Target sequence: MTPDVPDRAALAQLAPRLARLAEETLFGDIWQRPTLSARERSLITLAILASLGWVQQLPWHIAFARQNGLSRDELEELFTHLAFYAGLPAAVTAVGYLPPREEVTPCR

Starting binder sequence: GLAAYFNMPPNSPGYYRLMRAVELIEENPGASLEEILEILREEFPDMFDEAFELAVKDLYEYARRQ

Structure prediction before any mutation:
């Protein structure tokens, strides 16, 4: 995480009610509702963060999306799709936060 | 209620294990990825899977490049 985004302990000190809302309501309740899967929620969240330029939030949510079953290829596709709705600069910026493409073994 | 929330791991174990990974990476700037993963494996033995390991690797590499 960057120094501009408080970590969990720092947020709890700076804004305890906001920290409780994030932990209990957002991640503990909304994200757990079965109507949309965690995978689907990660796609929505990343699209919003990238479109609005909340780039300091991207590294954590990209990792969380990977944990929720999204591949690097799927995240690349998400940001590629996003370029046509939110703009190429937002998409290119977001792609810059993806992990490196894995070394490709040539298909022979 | 709220007490039920506080008395059990939230239904988001993925959130808590990933936040813990961030803490370890940031608090231990000299630690290698393997050292971070070993700590997490010990703290979350029943929840250490390939998806979590990939997520931690991604965060580690991002954090160390900054």
């Amino acid at each position: 995480m960057t120094p501009d985004v408080p970590d969990r302990a720092a947020l709890a000190q700076l804004a305890p009610r906001l920290a409780r809302l994030a932990e209990e309501t957002l991640f503990g309740d909304i994200w757990q509702r079965p109507t949309l899967s965690a995978r689907e929620r990660s796609l929505i969240t990343l699209a919003i963060l990238a479109s609005l330029g909340w780039v300091q939030q991207l590294p954590w949510h990209i990792a969380f999306a990977r944990q929720n079953g999204l591949s690097r290829d799927e995240l690349e596709e998400l940001f590629t799709h996003l370029a046509f709705y939110a703009g190429l600069p937002a998409a290119v910026t977001a792609v810059g936060y993806l992990p490196p493409r894995e070394e490709v073994t040539p298909c022979r | 209620g709220l007490a039920a929330y506080f008395n059990m791991p939230p239904n988001s174990p993925g959130y808590y294990r990933l936040m813990r990974a961030v803490e370890l990476i940031e608090e231990n700037p000299g630690a290698s990825l393997e050292e971070i993963l070993e700590i997490l494996r010990e703290e979350f033995p029943d929840m250490f899977d390939e998806a979590f390991e990939l997520a931690v690797k991604d965060l580690y590499e991002y954090a160390r490049r900054q």

The target is a carboxymuconolactone decarboxylase-like domain-containing protein. The site centers on its helical stretch from P59 to Q67, flanked by R8, E23 and F27 on one side and Y97 and P99 on the other. The binder meets it mainly with helices 2 and 4. All structures and effects on binding here are a model's predictions, and none has been measured.

The first mutant is D58W, in binder helix 4, where the aspartate forms a salt bridge with target R66 and touches P99. Its interface is predicted to bind better, and it becomes the current lead. The tryptophan lies against target I62, R66, R72, L75 and P99, while binder L54 also reaches R66. Covering these nonpolar side chains and arginine stems is probably worth more than the ion pair.

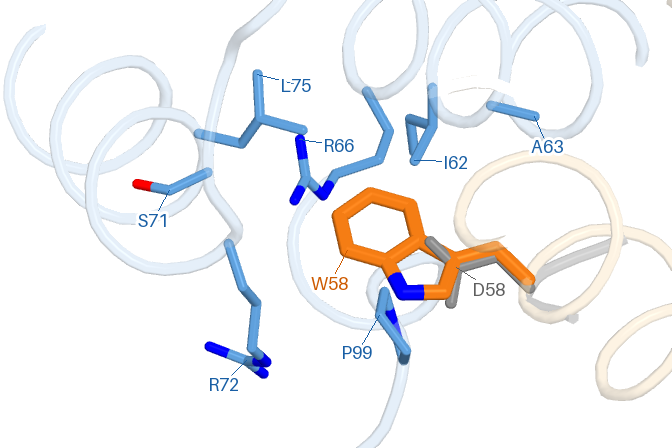
D58W near target I62, R66, R72, L75 and P99, with the old side chain gray, the new one orange and target residues blue. The close-ups each come from a single predicted structure, whose polar contacts are dashed; a bond that most other predictions lack is treated as absent in the text.

A51N replaces a helix 4 alanine that rests on target Q67. The mutation is computed to enhance affinity and is carried forward. Asparagine keeps that contact and adds a hydrogen bond to target R66, suggesting that a compact amide suits this polar spot.

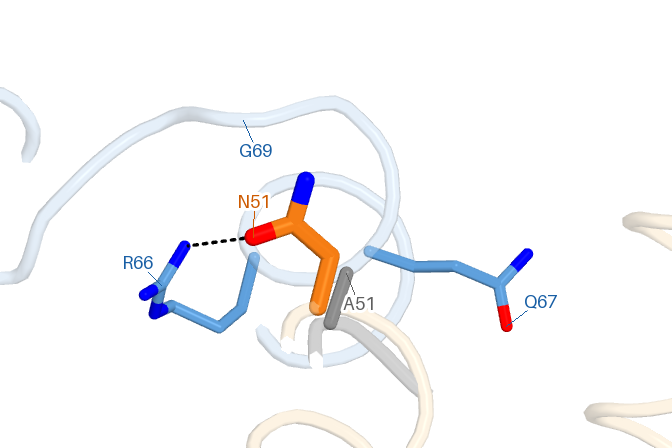
A51N beside target R66, Q67 and G69.

L59W changes a helix 4 leucine that touches target M1 and A63. The model flags it as probably tighter than the current lead, which it replaces. The tryptophan packs on target P59 and W60 instead, and its broad ring plausibly fits their rings well. Contacts with M1 fall away, and binder K57 gains a salt bridge to target E102.

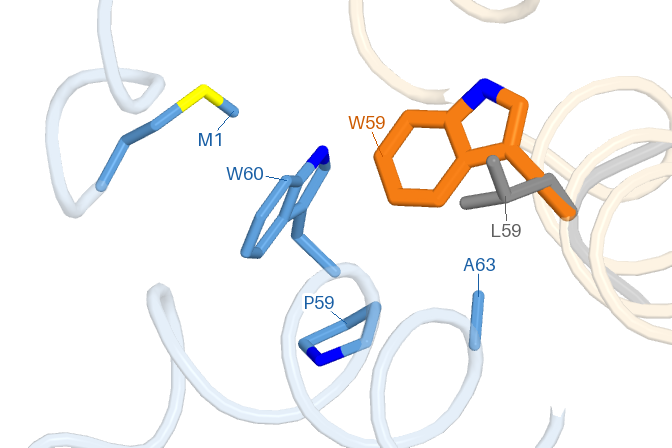
L59W among target M1, P59, W60 and A63.

E26N removes a helix 2 negative charge that sits close to another, target D7. The mutant is predicted to bind about the same and is not kept. The asparagine finds no steady partner and the K57 salt bridge is lost, so relieving this repulsion seems to offer little by itself.

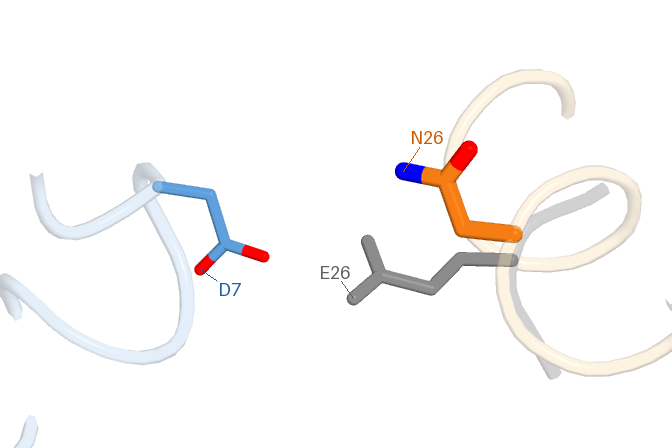
E26N near target D7.

R17S shortens a helix 2 arginine that packs against and hydrogen bonds to target Q67. It is computed to be affinity-neutral, leaving the lead unchanged. Serine gives up the packing but still makes a hydrogen bond to Q67, so the long side chain appears dispensable.

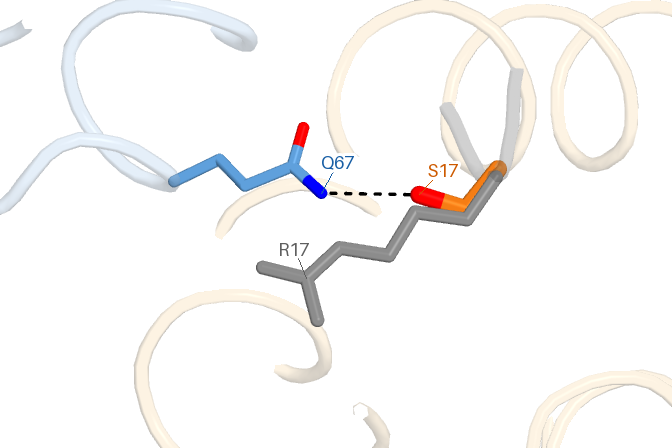
R17S beside target Q67.

N51Y puts an aromatic ring in place of the asparagine that bonds to target R66 and touches Q67. The prediction is far looser binding than the current lead, and the mutant is dropped. The model cannot place this binder with confidence. Tyrosine may be too bulky for a spot that accepts alanine and asparagine.

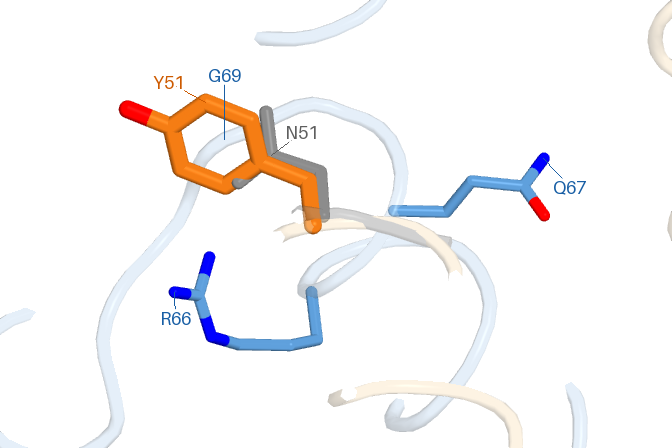
N51Y, overlaid on the earlier pose, near target R66, Q67 and G69.

Y16E+E26Q alters helix 2 twice. Binder Y16 packs on target R8 and E23 and hydrogen bonds to the latter, while binder E26 lies near target D7. This mutant is predicted to bind better and becomes the current lead. E16 forms a salt bridge with target R8, and Q26 grazes target V5. Binder M19 and W59 pick up target P6, W59 also reaches V5, and the K57 salt bridge disappears. A better charge match with the target's N-terminal region is a reasonable explanation, but neither mutation is tested alone.

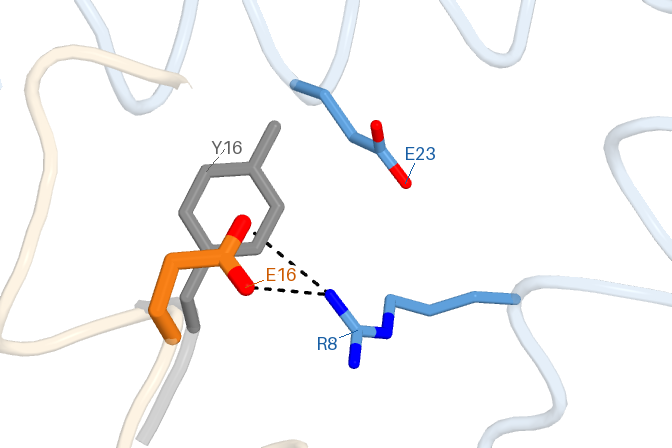
Y16E beside target R8 and E23.

N11H changes a binder loop residue with no consistent target contact. Its computed effect on affinity is neutral, and it is left out. Histidine does touch target G28, but this peripheral contact apparently adds little.

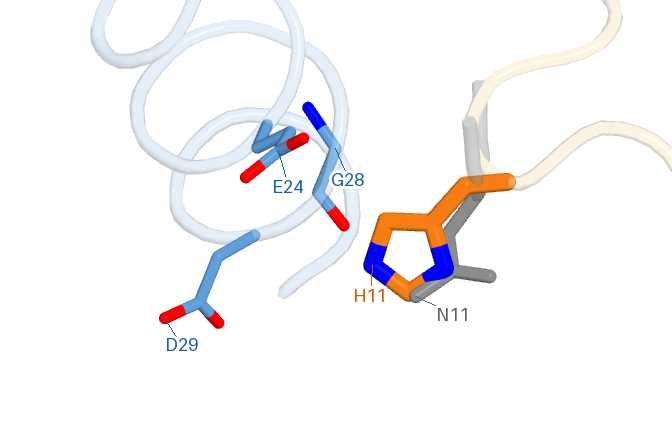
N11H near target E24, G28 and D29.

W58D restores the original aspartate where tryptophan covers target I62, R66, R72, L75 and P99. The model flags it as far looser, so W58 stays. Aspartate regains the R66 salt bridge but loses I62, R72 and L75, and binder N51 and L54 lose their own contacts with R66. This supports the inference that broad packing matters more here than charge.

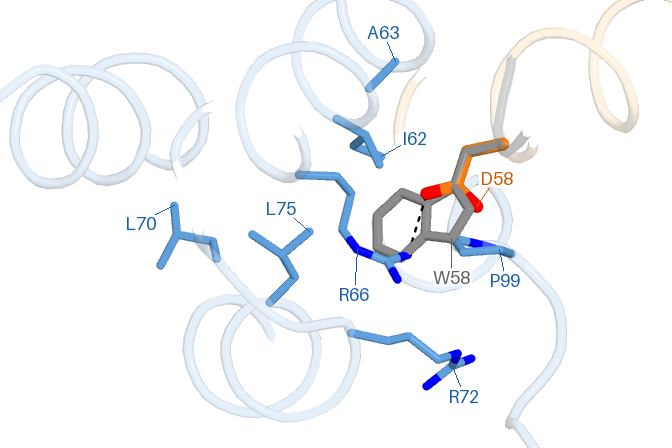
W58D among target I62, R66, R72, L75 and P99.

L18F enlarges the helix 2 leucine seated on target W60, A63 and F64. The interface is predicted to bind much as before, and leucine is retained. Phenylalanine holds those contacts and extends to target Q67. Binder Y15 and Q26 gain hydrogen bonds, while some packing on target F27, V5 and P6 is lost. The patch seems to accept either hydrophobic side chain.

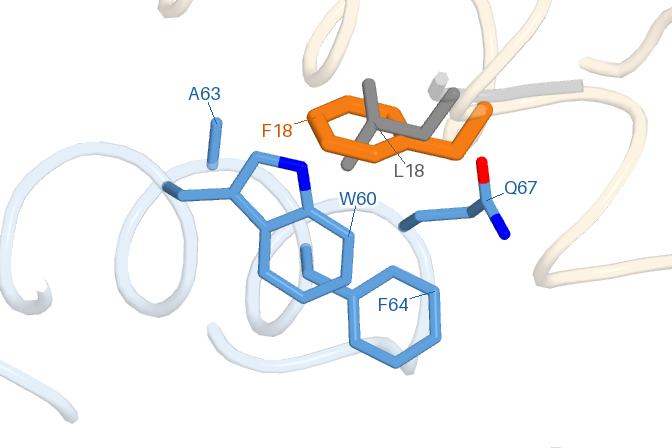
L18F against target W60, A63, F64 and Q67.

F6A trims a helix 1 phenylalanine that has no stable contact with the target. It is computed to be affinity-neutral and is not adopted. Alanine has none either. Binder M19 and W59 lose contact with the target's V5–P6 stretch and Q26 gains a hydrogen bond to target D7, with no evident net effect.

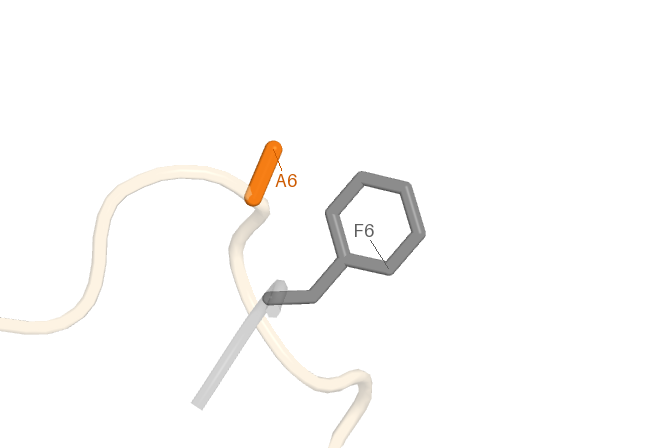
F6A, with the old binder overlaid on the new pose and no target residue close enough to draw.

E27D shortens a helix 2 glutamate that makes no lasting target contact. Predicted binding is indistinguishable from the current lead, which stands. The aspartate keeps the charge and likewise stays clear of the target, which probably explains the result.

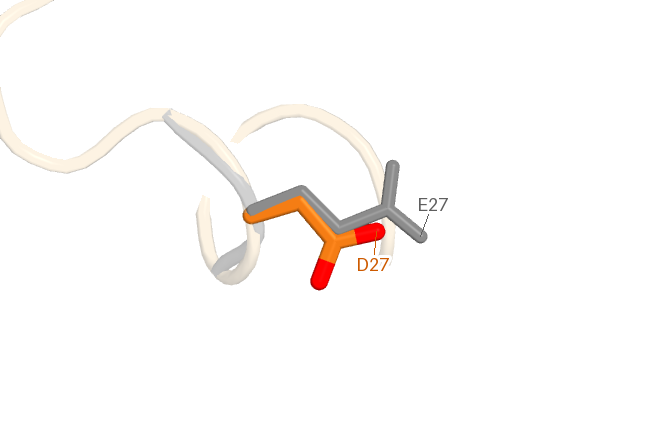
E27D, with no target residue close enough to draw.

F52E introduces a charge in helix 4, where the phenylalanine only brushes target Q67. The mutant is predicted to bind far worse and is discarded. Glutamate packs on Q67, while binder S12, R17 and M19 lose packing on target F27, Q67 and P6, respectively. The contacts at position 52 do not explain so large a drop. The ring may instead support the binder's own fold.

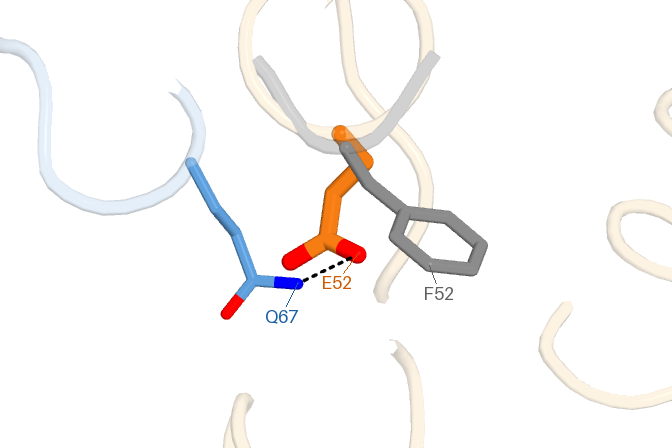
F52E beside target Q67.

L18F+E27D combines mutations at the leucine on target W60, A63 and F64 and at the glutamate outside the interface. The pair is computed to be affinity-neutral and is not kept. F18 again adds target Q67 and D27 has no steady partner, so together they behave much as they do separately.

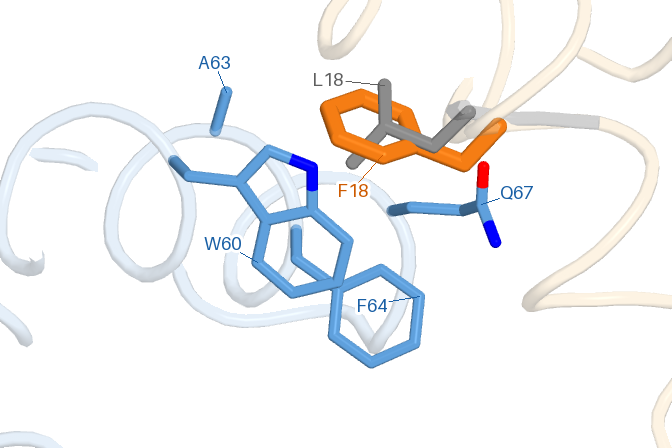
L18F, from the double mutant, against target W60, A63, F64 and Q67.

L18Q+Q26F makes that same leucine polar and puts a ring in place of the glutamine skimming target V5. The model flags it as far looser than the current lead, and it is set aside. No reliable binding arrangement emerges. An amide on the hydrophobic W60 and F64 patch is a plausible cause, but the effect of F26 cannot be separated from it.

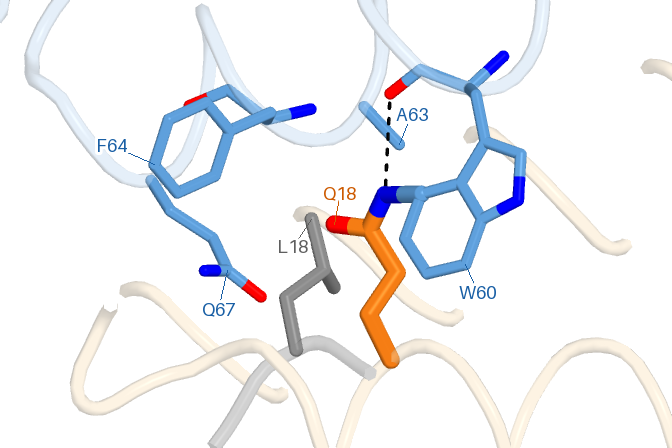
L18Q near target W60, A63, F64 and Q67.

A55G removes the helix 4 methyl group that packs on target Q67. The interface is predicted to bind worse, so alanine stays. Glycine makes only glancing contact with target A63, R66 and Q67, and binder M19 and W59 lose the V5–P6 stretch. Lost packing and glycine's tendency to loosen a helix could both contribute.

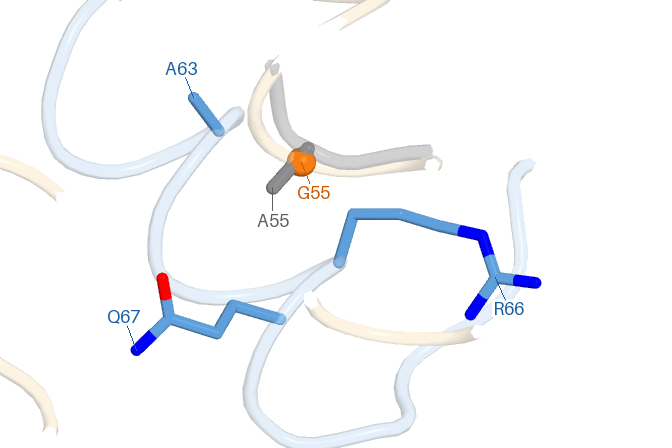
A55G beside target A63, R66 and Q67.

N51I substitutes a branched hydrophobe for the asparagine that contacts target R66 and Q67. It is computed to reduce affinity sharply and is dropped. As with tyrosine, the model finds no dependable placement. Isoleucine cannot make the side-chain hydrogen bond, but neither can the tolerated alanine, so bulk or shape is the likelier problem.

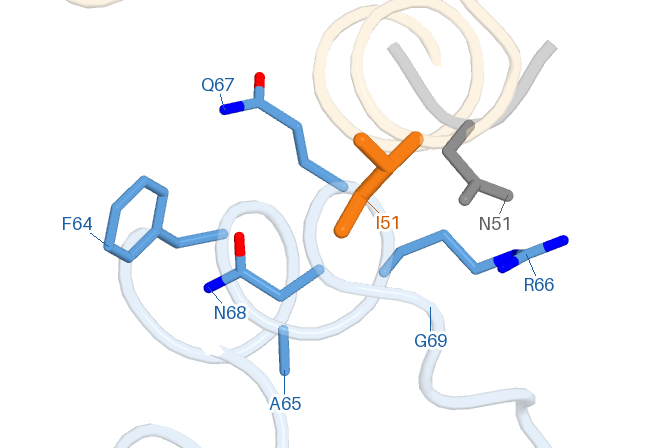
N51I, overlaid on the earlier pose, near target R66, Q67, N68 and G69.

The best design overall carries Y16E+E26Q+A51N+D58W+L59W. It is predicted to bind far better than the starting binder, with a confidently modelled interface.

Final binder sequence: GLAAYFNMPPNSPGYERLMRAVELIQENPGASLEEILEILREEFPDMFDENFELAVKWWYEYARRQ

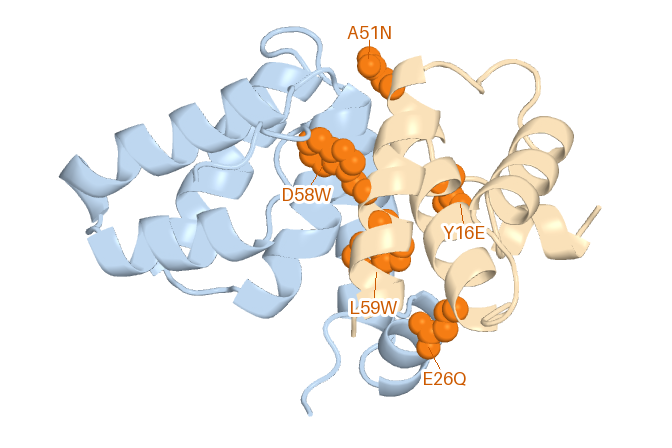
The final complex, with the target pale blue, the binder pale orange and side chains that differ from the start as orange spheres.

The predictions favor large aromatic side chains in the middle of binder helix 4. The clearest case is W58, which spans target I62, R66, R72, L75 and P99, with W59 next to it on target P59 and W60. Nearby, they favor a compact asparagine at binder position 51 to hydrogen bond with target R66, alanine at 55 against target Q67, and keeping F52.

On helix 2, leucine or phenylalanine at position 18 suits the target's W60, A63 and F64 patch. Binder Y15 and M19 also pack on W60, though neither is varied. The modelled interface pairs binder E16 and E23 with target R8, and the benefit of E16 is seen only together with Q26. The single substitutions tried at binder positions 6, 11, 17 and 27 make little predicted difference.

The predictions argue against aspartate at binder position 58, bulky or branched residues at 51, glutamate at 52, glycine at 55, and the combination of glutamine at 18 with phenylalanine at 26.